The target is an ssDNA-binding transcriptional regulator from Neocallimastigaceae.

Target sequence: MENKGKVGKVESNEDGSYTIQLDNKRRVQVSNFKNMTFVDIREFYKNSNNEYRPSKKGISLTMDAWKQLKESIVEIDHCIEELKTKN

Starting nanobody, numbered sequentially: QVQLVESGGGLVQAGDSLRLSCAASGRDDNYLLDGWFRQALGKEREFVAVIAREGDSTYYTDSVKGRFTISRDNAKNTVYLQMNSLKPEDTAVYYCARTSIVVGDYFRDPEFYDYWGQGTQVTVSS

Predicted starting complex, target first:
């Protein structure tokens, strides 16, 4: 239940990156390394100091990988529908 | 598994230059960044420099900007750290490392690097 009102909202971070919360655990982070942009999708956790930190469970996507994923969304949706019709 | 091996360390005088090499071997993975870290006696491992696998993008800790240059030779699968105008405070064991994680500025945090060399000692006398 926590953070349900924030799901899908773009939040700006102090380092200039952006966060989109997917659920109470998982976030998309869009950040730059110099002139390169990365889309990172991973679990975050709250440490003992009440600070959110990235976990090692996730993936960092280059812009090329992100573009291919974005271009594949319709096909992914078709695969999802095919699995529903099998059971 | 990738194996990383540093070389090129040694004892030099303040103002001298050294070039460190980090040769990579073994199974190629989809890493994104190569980094150099250093650890002075009694201190924690600290970030020095990083270079992206793709392109020429680099980042340096403030204390080495203008003096150190990170570079890569893809044909040799080797990353270099050219260290000019060395100072006694540059004395440390230098480690190369690799990561597939790029999240904000966590490329400065050694916790987010999965592959490490064994280190090469650099000693700069005054």
């Amino acid at each position: 239940m926590e953070n349900k009102g924030k799901v899908g909202k773009v939040e700006s971070n102090e380092d200039g990156s952006y966060t989109i919360q997917l659920d109470n655990k998982r976030r998309v982070q869009v950040s730059n390394f110099k002139n390169m942009t990365f889309v990172d999708i991973r679990e975050f956790y709250k440490n003992s100091n009440n600070e959110y930190r990235p976990s090692k469970k996730g993936i960092s996507l280059t812009m090329d990988a992100w573009k291919q994923l974005k271009e594949s969304i319709v096909e992914i949706d078709h695969c999802i529908e095919e699995l529903k019709t099998k059971n | 598994q990738v194996q990383l091996v540093e070389s090129g360390g040694g004892l030099v005088q303040a103002g001298d230059s050294l070039r460190l090499s980090c040769a990579a071997s073994g199974r190629d993975d989809n890493y994104l960044l190569d980094g150099w870290f250093r650890q002075a006696l009694g201190k924690e491992r600290e970030f020095v420099a990083v270079i992206a696998r793709e392109g020429d993008s680099t980042y340096y800790t403030d204390s080495v900007k203008g003096r150190f240059t990170i570079s890569r030779d893809n044909a040799k699968n080797t990353v270099y750290l050219q260290m000019n105008s060395l100072k006694p405070e540059d004395t440390a064991v230098y480690y190369c490392a690799r990561t597939s994680i790029v999240v904000g500025d966590y490329f400065r945090d050694p916790e987010f690097y999965d592959y490490w060399g064994q280190g090469t000692q650099v000693t700069v006398s005054s």

All structures and binding effects here are computed rather than measured, and may be mistaken.

## Variant 1

Binder Leu32 rests against target Phe38. Is L32H a gain-of-affinity replacement?

No, predicted affinity is essentially unchanged. His32 keeps that contact and hydrogen-bonds to the backbone of target Ser60, perhaps merely replacing a bond to water. Only improvements are carried forward, so the start remains the running best.

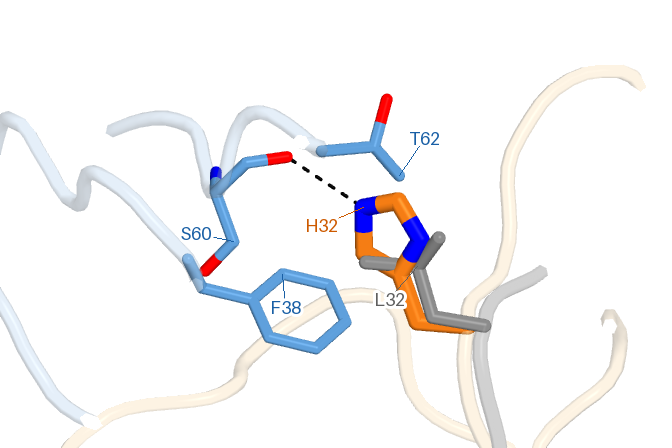
L32H beside target Phe38 and Ser60, with the old side chain gray, the new one orange and target residues blue. Each close-up shows one of several predicted models, with close polar atoms joined by dashes; some don't hold up in repeat predictions, and the text doesn't count them.

## Variant 2

Binder Glu54 grazes target Met36, and Phe112 meets target Pro54. Does E54I+F112W bind more tightly or more loosely than the running best?

More loosely, the prediction says. Ile54 contacts target Met36 and Thr62, and Trp112 spans target Pro54 to Lys56. However, binder Asp109 and Glu111 lose their salt bridges to target Arg53, which may outweigh the added packing.

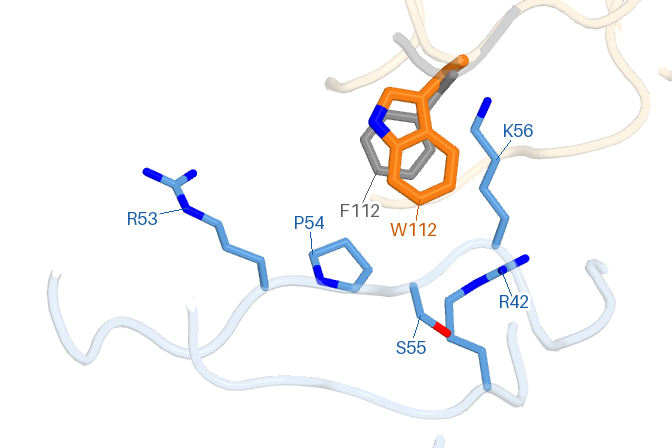
F112W beside target Arg53, Pro54 and Lys56.

## Variant 3

Binder Ser57 touches target Phe33 and Lys34 and hydrogen-bonds to Asn35. Does S57P bind less well than the running best?

No, it is predicted to bind about as well. Proline trades the hydrogen bond for contact with target Met36, suggesting that bond is dispensable.

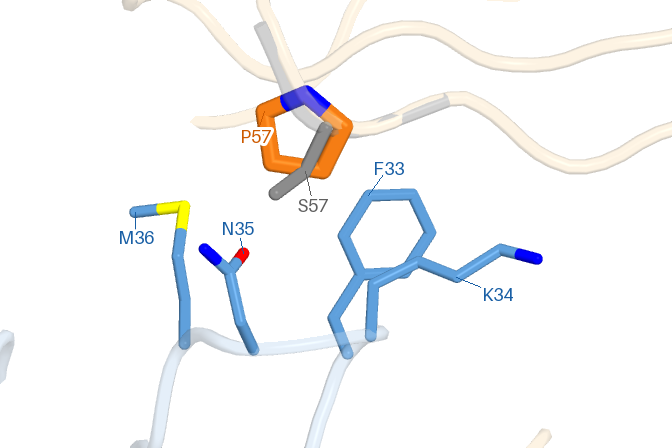
S57P beside target Phe33 through Met36.

## Variant 4

Binder Ala52, Ser57 and Tyr59 surround target Phe33, while Glu111 pairs with target Arg53. Is the binder improved by A52Y+S57Y+Y59F+E111Q?

It appears not; predicted binding worsens greatly. No reliable pose emerges, so crowding by the new tyrosines is only a guess.

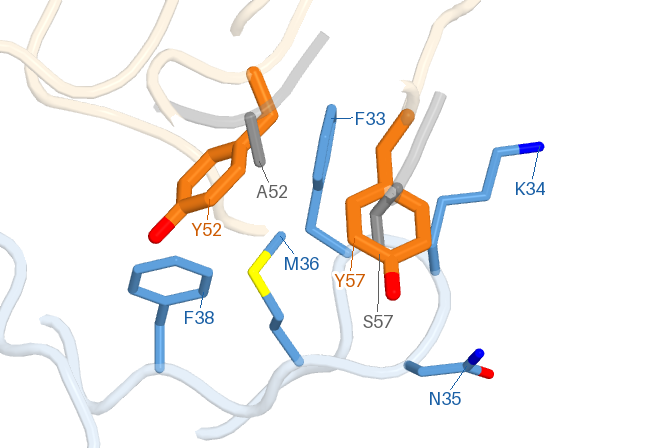
S57Y+A52Y beside target Phe33, Lys34 and Met36.

## Variant 5

Binder Val103 nestles among target Gln29, Asp40, Arg42 and Pro54. Does V103I raise affinity?

Yes, predicted affinity improves, making this the running best. Isoleucine keeps the same neighbors, and its extra carbon probably fills the space between them better.

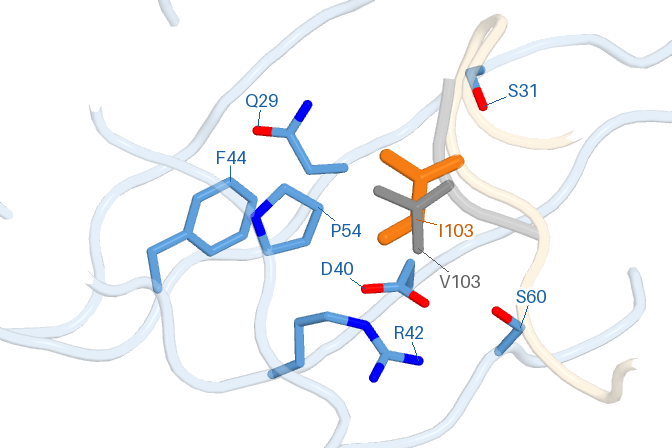
V103I among target Gln29, Asp40, Arg42 and Pro54.

## Variant 6

Binder Ile101 lies against target Arg42 and Lys56. Does I101W tighten or loosen binding?

Neither; modelled binding is about the same. Tryptophan also reaches target Pro54 and Ser55, but binder Glu111 loses hydrogen bonds to target Tyr45 and Lys56, possibly cancelling the benefit.

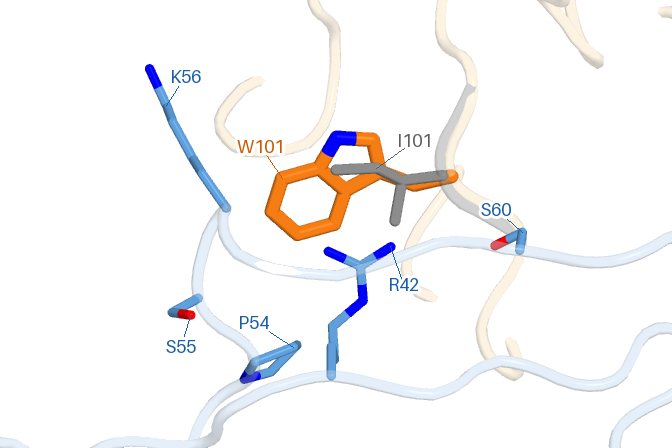
I101W beside target Arg42, Pro54 and Lys56.

## Variant 7

Binder Leu33 touches target Phe33, and Ile103 sits between target Asp40 and Pro54. Does L33Y+I103P bind less well than the running best?

Yes, far less well in the prediction, with no dependable pose. Proline may distort the CDR3 loop, or tyrosine may be too bulky; their effects cannot be separated.

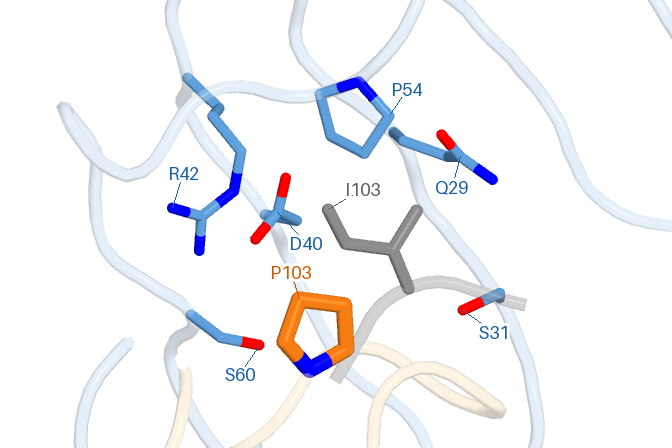
I103P beside target Gln29, Asp40 and Pro54.

## Variant 8

Binder Ile103 contacts target Gln29, Asp40, Arg42 and Pro54. Is the binder improved by I103Q?

It appears not; computed binding worsens sharply. Glutamine hydrogen-bonds to Asp40 but leaves the other neighbors, and binder Val102 and Gly104 lose backbone bonds to target Ser60 and Ser31. Despite its polar lining, this site seems to prefer hydrophobic filling.

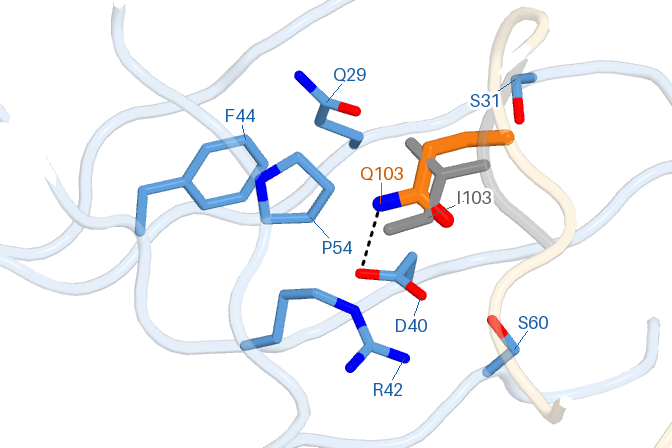
I103Q beside target Ser31, Asp40 and Ser60.

## Variant 9

Binder Tyr59, Val102, Glu111 and Phe112 contact target Lys34, Phe38, Arg53 and Pro54, respectively. Does Y59D+V102L+E111L+F112Y gain affinity?

No, predicted affinity hardly moves. Asp59 forms a salt bridge with target Lys34, Leu102 reaches target Phe33, and Tyr112 hydrogen-bonds to the backbone of target Pro54. Leu111 gives up the Arg53 salt bridge, so gains and losses may balance.

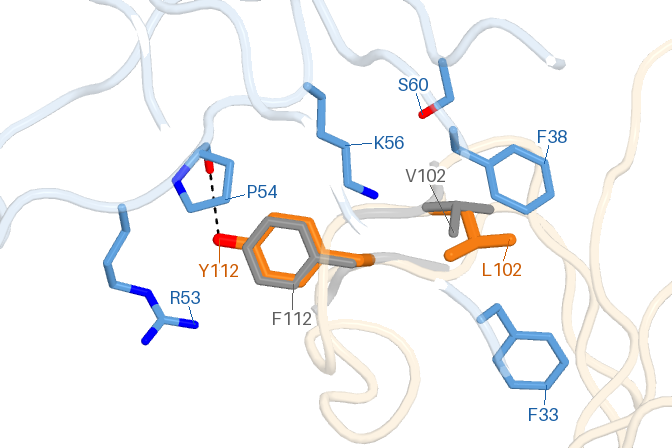
V102L+F112Y beside target Phe33, Phe38 and Pro54.

## Variant 10

Binder Leu32 meets target Phe38, and Phe112 meets target Pro54. Does L32H+F112L bind more tightly or more loosely?

More tightly, by prediction, and it becomes the running best. His32 again bonds to the backbone of target Ser60, while Leu112 stays against Pro54. L32H alone was neutral earlier, hinting that the smaller Leu112 or the combination helps.

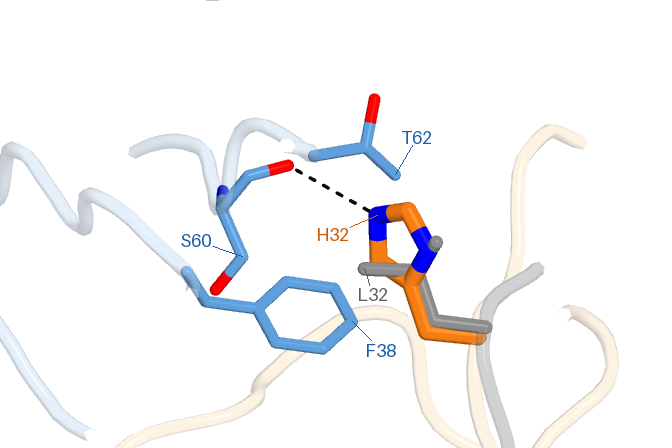
L32H beside target Phe38 and Ser60.

## Variant 11

Binder Phe107 leans on target Phe33. Does F107W bind less well than the running best?

No, about as well in the model. Tryptophan keeps the contact, suggesting either aromatic ring suffices. Elsewhere, binder Ile103 reaches target Phe44, and Ser57 loses its bond to target Asn35.

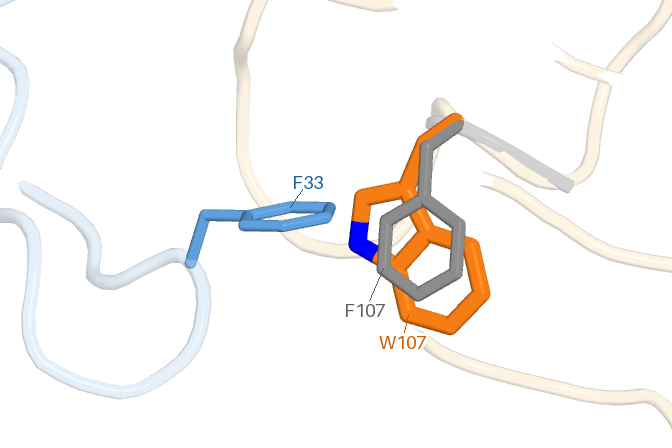
F107W beside target Phe33.

## Variant 12

Binder His32 contacts target Phe38 and Ser60, Glu54 skims target Met36, Gly104 backbone-bonds to target Ser31, and Phe107 meets target Phe33. Is the binder improved by H32L+E54I+G104R+F107W?

It appears so; predicted binding strengthens, and this becomes the running best. Arg104 keeps the backbone bond, touches target Asn13, hydrogen-bonds to Ser17 and forms a salt bridge with Asp15. Binder Asp105 no longer sits close to that like charge. The other replacements add no partners of their own, so arginine is a plausible contributor, though never tested alone.

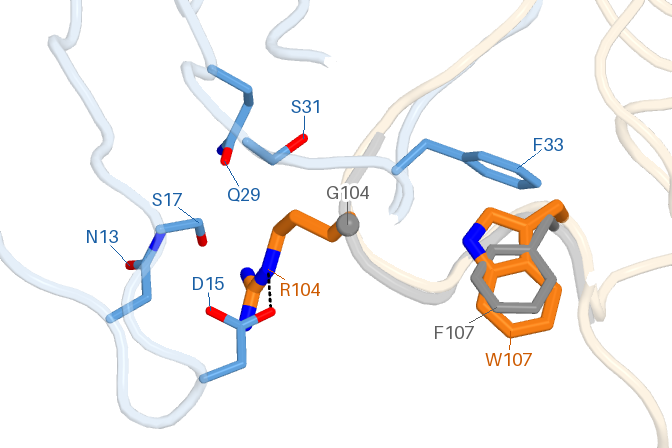
G104R+F107W beside target Asn13, Asp15, Ser17 and Phe33.

## Variant 13

Binder Leu32 touches target Phe38, Thr58 and Tyr59 border target Phe33 and Lys34, and Tyr113 backbone-bonds to target Lys56. Does L32P+T58Y+Y59R+Y113W increase affinity?

No, it greatly reduces predicted affinity. Pro32 scarcely reaches Phe38, Arg59 puts positive charge beside Lys34, and binder Val102 loses its bond to target Ser60. Lost contacts and repulsion could both contribute.

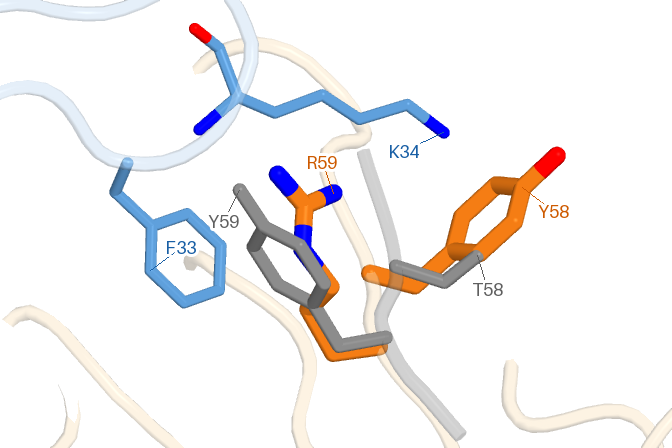
Y59R+T58Y beside target Phe33 and Lys34.

## Variant 14

Binder Ile54 grazes target Met36, Ser57 and Tyr59 flank target Phe33 and Lys34, and Ile103 reaches target Phe44. Does I54L+S57A+Y59P+I103L bind more tightly or more loosely?

Much more loosely, the model predicts. Pro59 lacks tyrosine's hydrogen bond to the Lys34 backbone, and Leu103 loses Phe44. Side-chain branching may matter at 103, but no single cause is established.

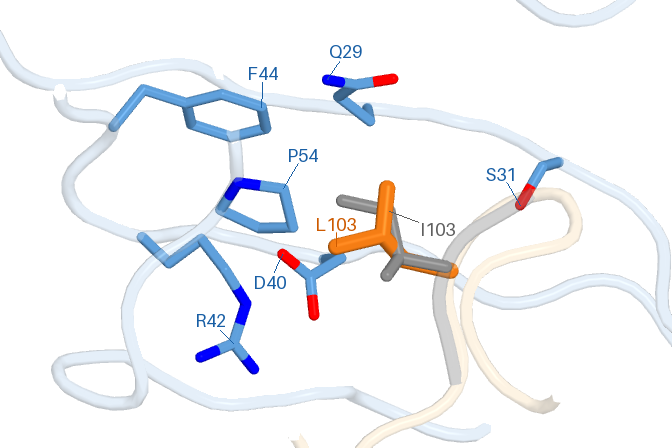
I103L beside target Asp40, Phe44 and Pro54.

## Variant 15

Binder Ser100 and Glu111 only brush the target, Val102 contacts target Phe33 and Phe38, and Tyr113 backbone-bonds to target Lys56. Does S100H+V102N+E111W+Y113D bind less well?

Yes, predicted binding is far weaker, and the pose is uncertain. Polar asparagine may suit those aromatic rings poorly, but no contacts confirm this.

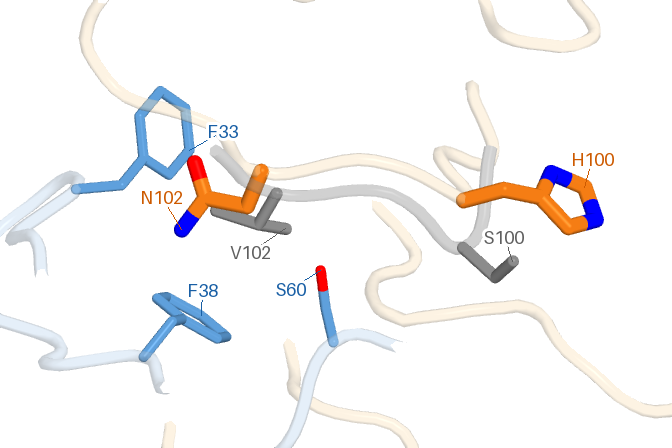
V102N+S100H beside target Phe33, Phe38 and Ser60.

## Variant 16

Binder Ile54 makes only glancing contact with target Met36. Is the binder improved by I54L?

It appears not; the prediction barely changes. Leucine only skims target Met36 and Thr62, so this position is probably peripheral.

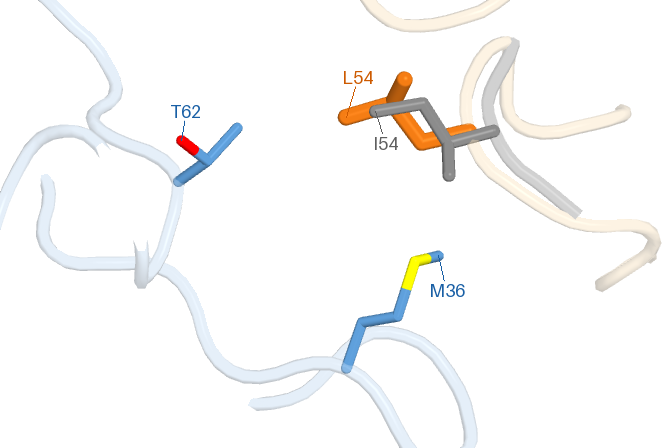
I54L beside target Met36 and Thr62.

## Variant 17

Binder Leu33, Ser57 and Tyr59 gather around target Phe33, and Tyr113 backbone-bonds to target Lys56. Is L33V+S57W+Y59R+Y113A a gain-of-affinity variant?

No, computed affinity falls steeply. The pose shifts, Arg59 finds no stable partner, and binder Val50 and Ala52 leave Phe33. Bulky Trp57 may help pry this cluster apart.

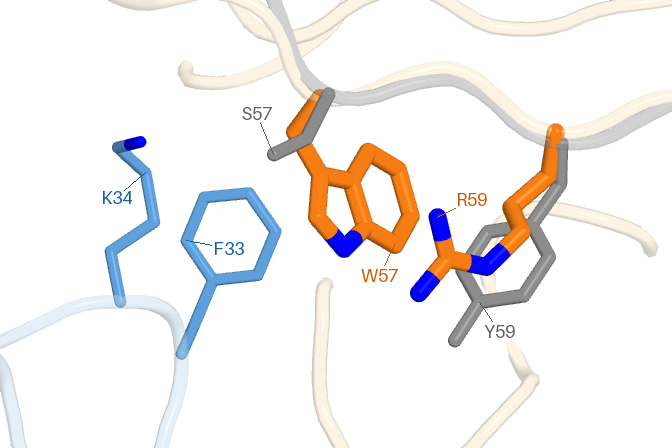
S57W+Y59R beside target Phe33 and Lys34, with the old binder overlaid on the new pose.

## Variant 18

Binder Leu33 and Val102 contact target Phe33, Ile101 meets target Arg42 and Lys56, and Tyr106 covers target Pro54. Does L33D+I101L+V102M+Y106D tighten or loosen binding?

It loosens predicted binding greatly, leaving no trustworthy pose. Placing charged aspartates against nonpolar surfaces is one possible cause.

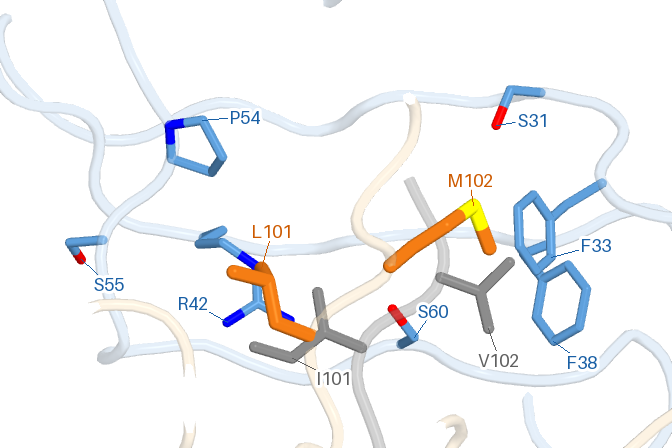
V102M+I101L beside target Phe33, Phe38 and Arg42.

## What the predictions favor

The overall best is variant 12, which differs from the start by E54I+V103I+G104R+F107W+F112L. It is predicted to bind far better, with a confidently modelled interface.

Final sequence: QVQLVESGGGLVQAGDSLRLSCAASGRDDNYLLDGWFRQALGKEREFVAVIARIGDSTYYTDSVKGRFTISRDNAKNTVYLQMNSLKPEDTAVYYCARTSIVIRDYWRDPELYDYWGQGTQVTVSS

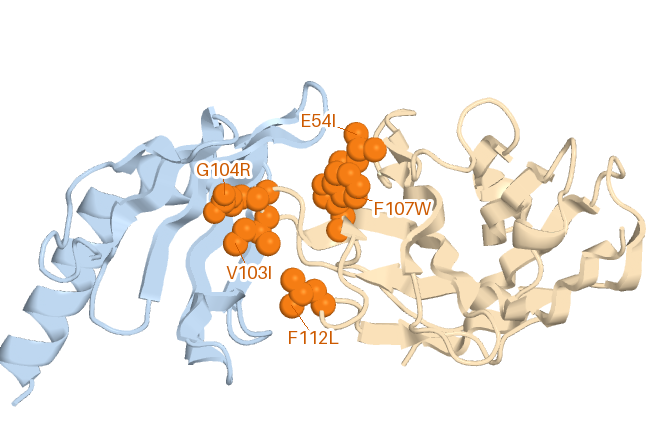
The final complex, with the target pale blue, the binder pale orange and changed side chains as orange spheres.

The predictions favor hydrophobic filling at binder position 103, where isoleucine beats valine and glutamine fares badly. The best design adds Arg104 opposite target Asp15, pairs Asp109 with target Arg53, and lays Tyr106 on target Pro54. Backbone bonds from binder positions 102, 104 and 113 hold CDR3 to target Ser60, Ser31 and Lys56.

They also favor a mostly nonpolar cradle for target Phe33, built from binder Leu33, Val50, Ala52, Tyr59, Val102 and Trp107, with binder Leu32 and Val102 covering target Phe38.

Combined variants suggest, less certainly, avoiding bulky rings at binder positions 52 and 57, positive charge at 59, proline at 103, and polar or charged replacements at 33, 102 and 106. An added hydrogen bond alone does not ensure a predicted gain, especially when it costs packing.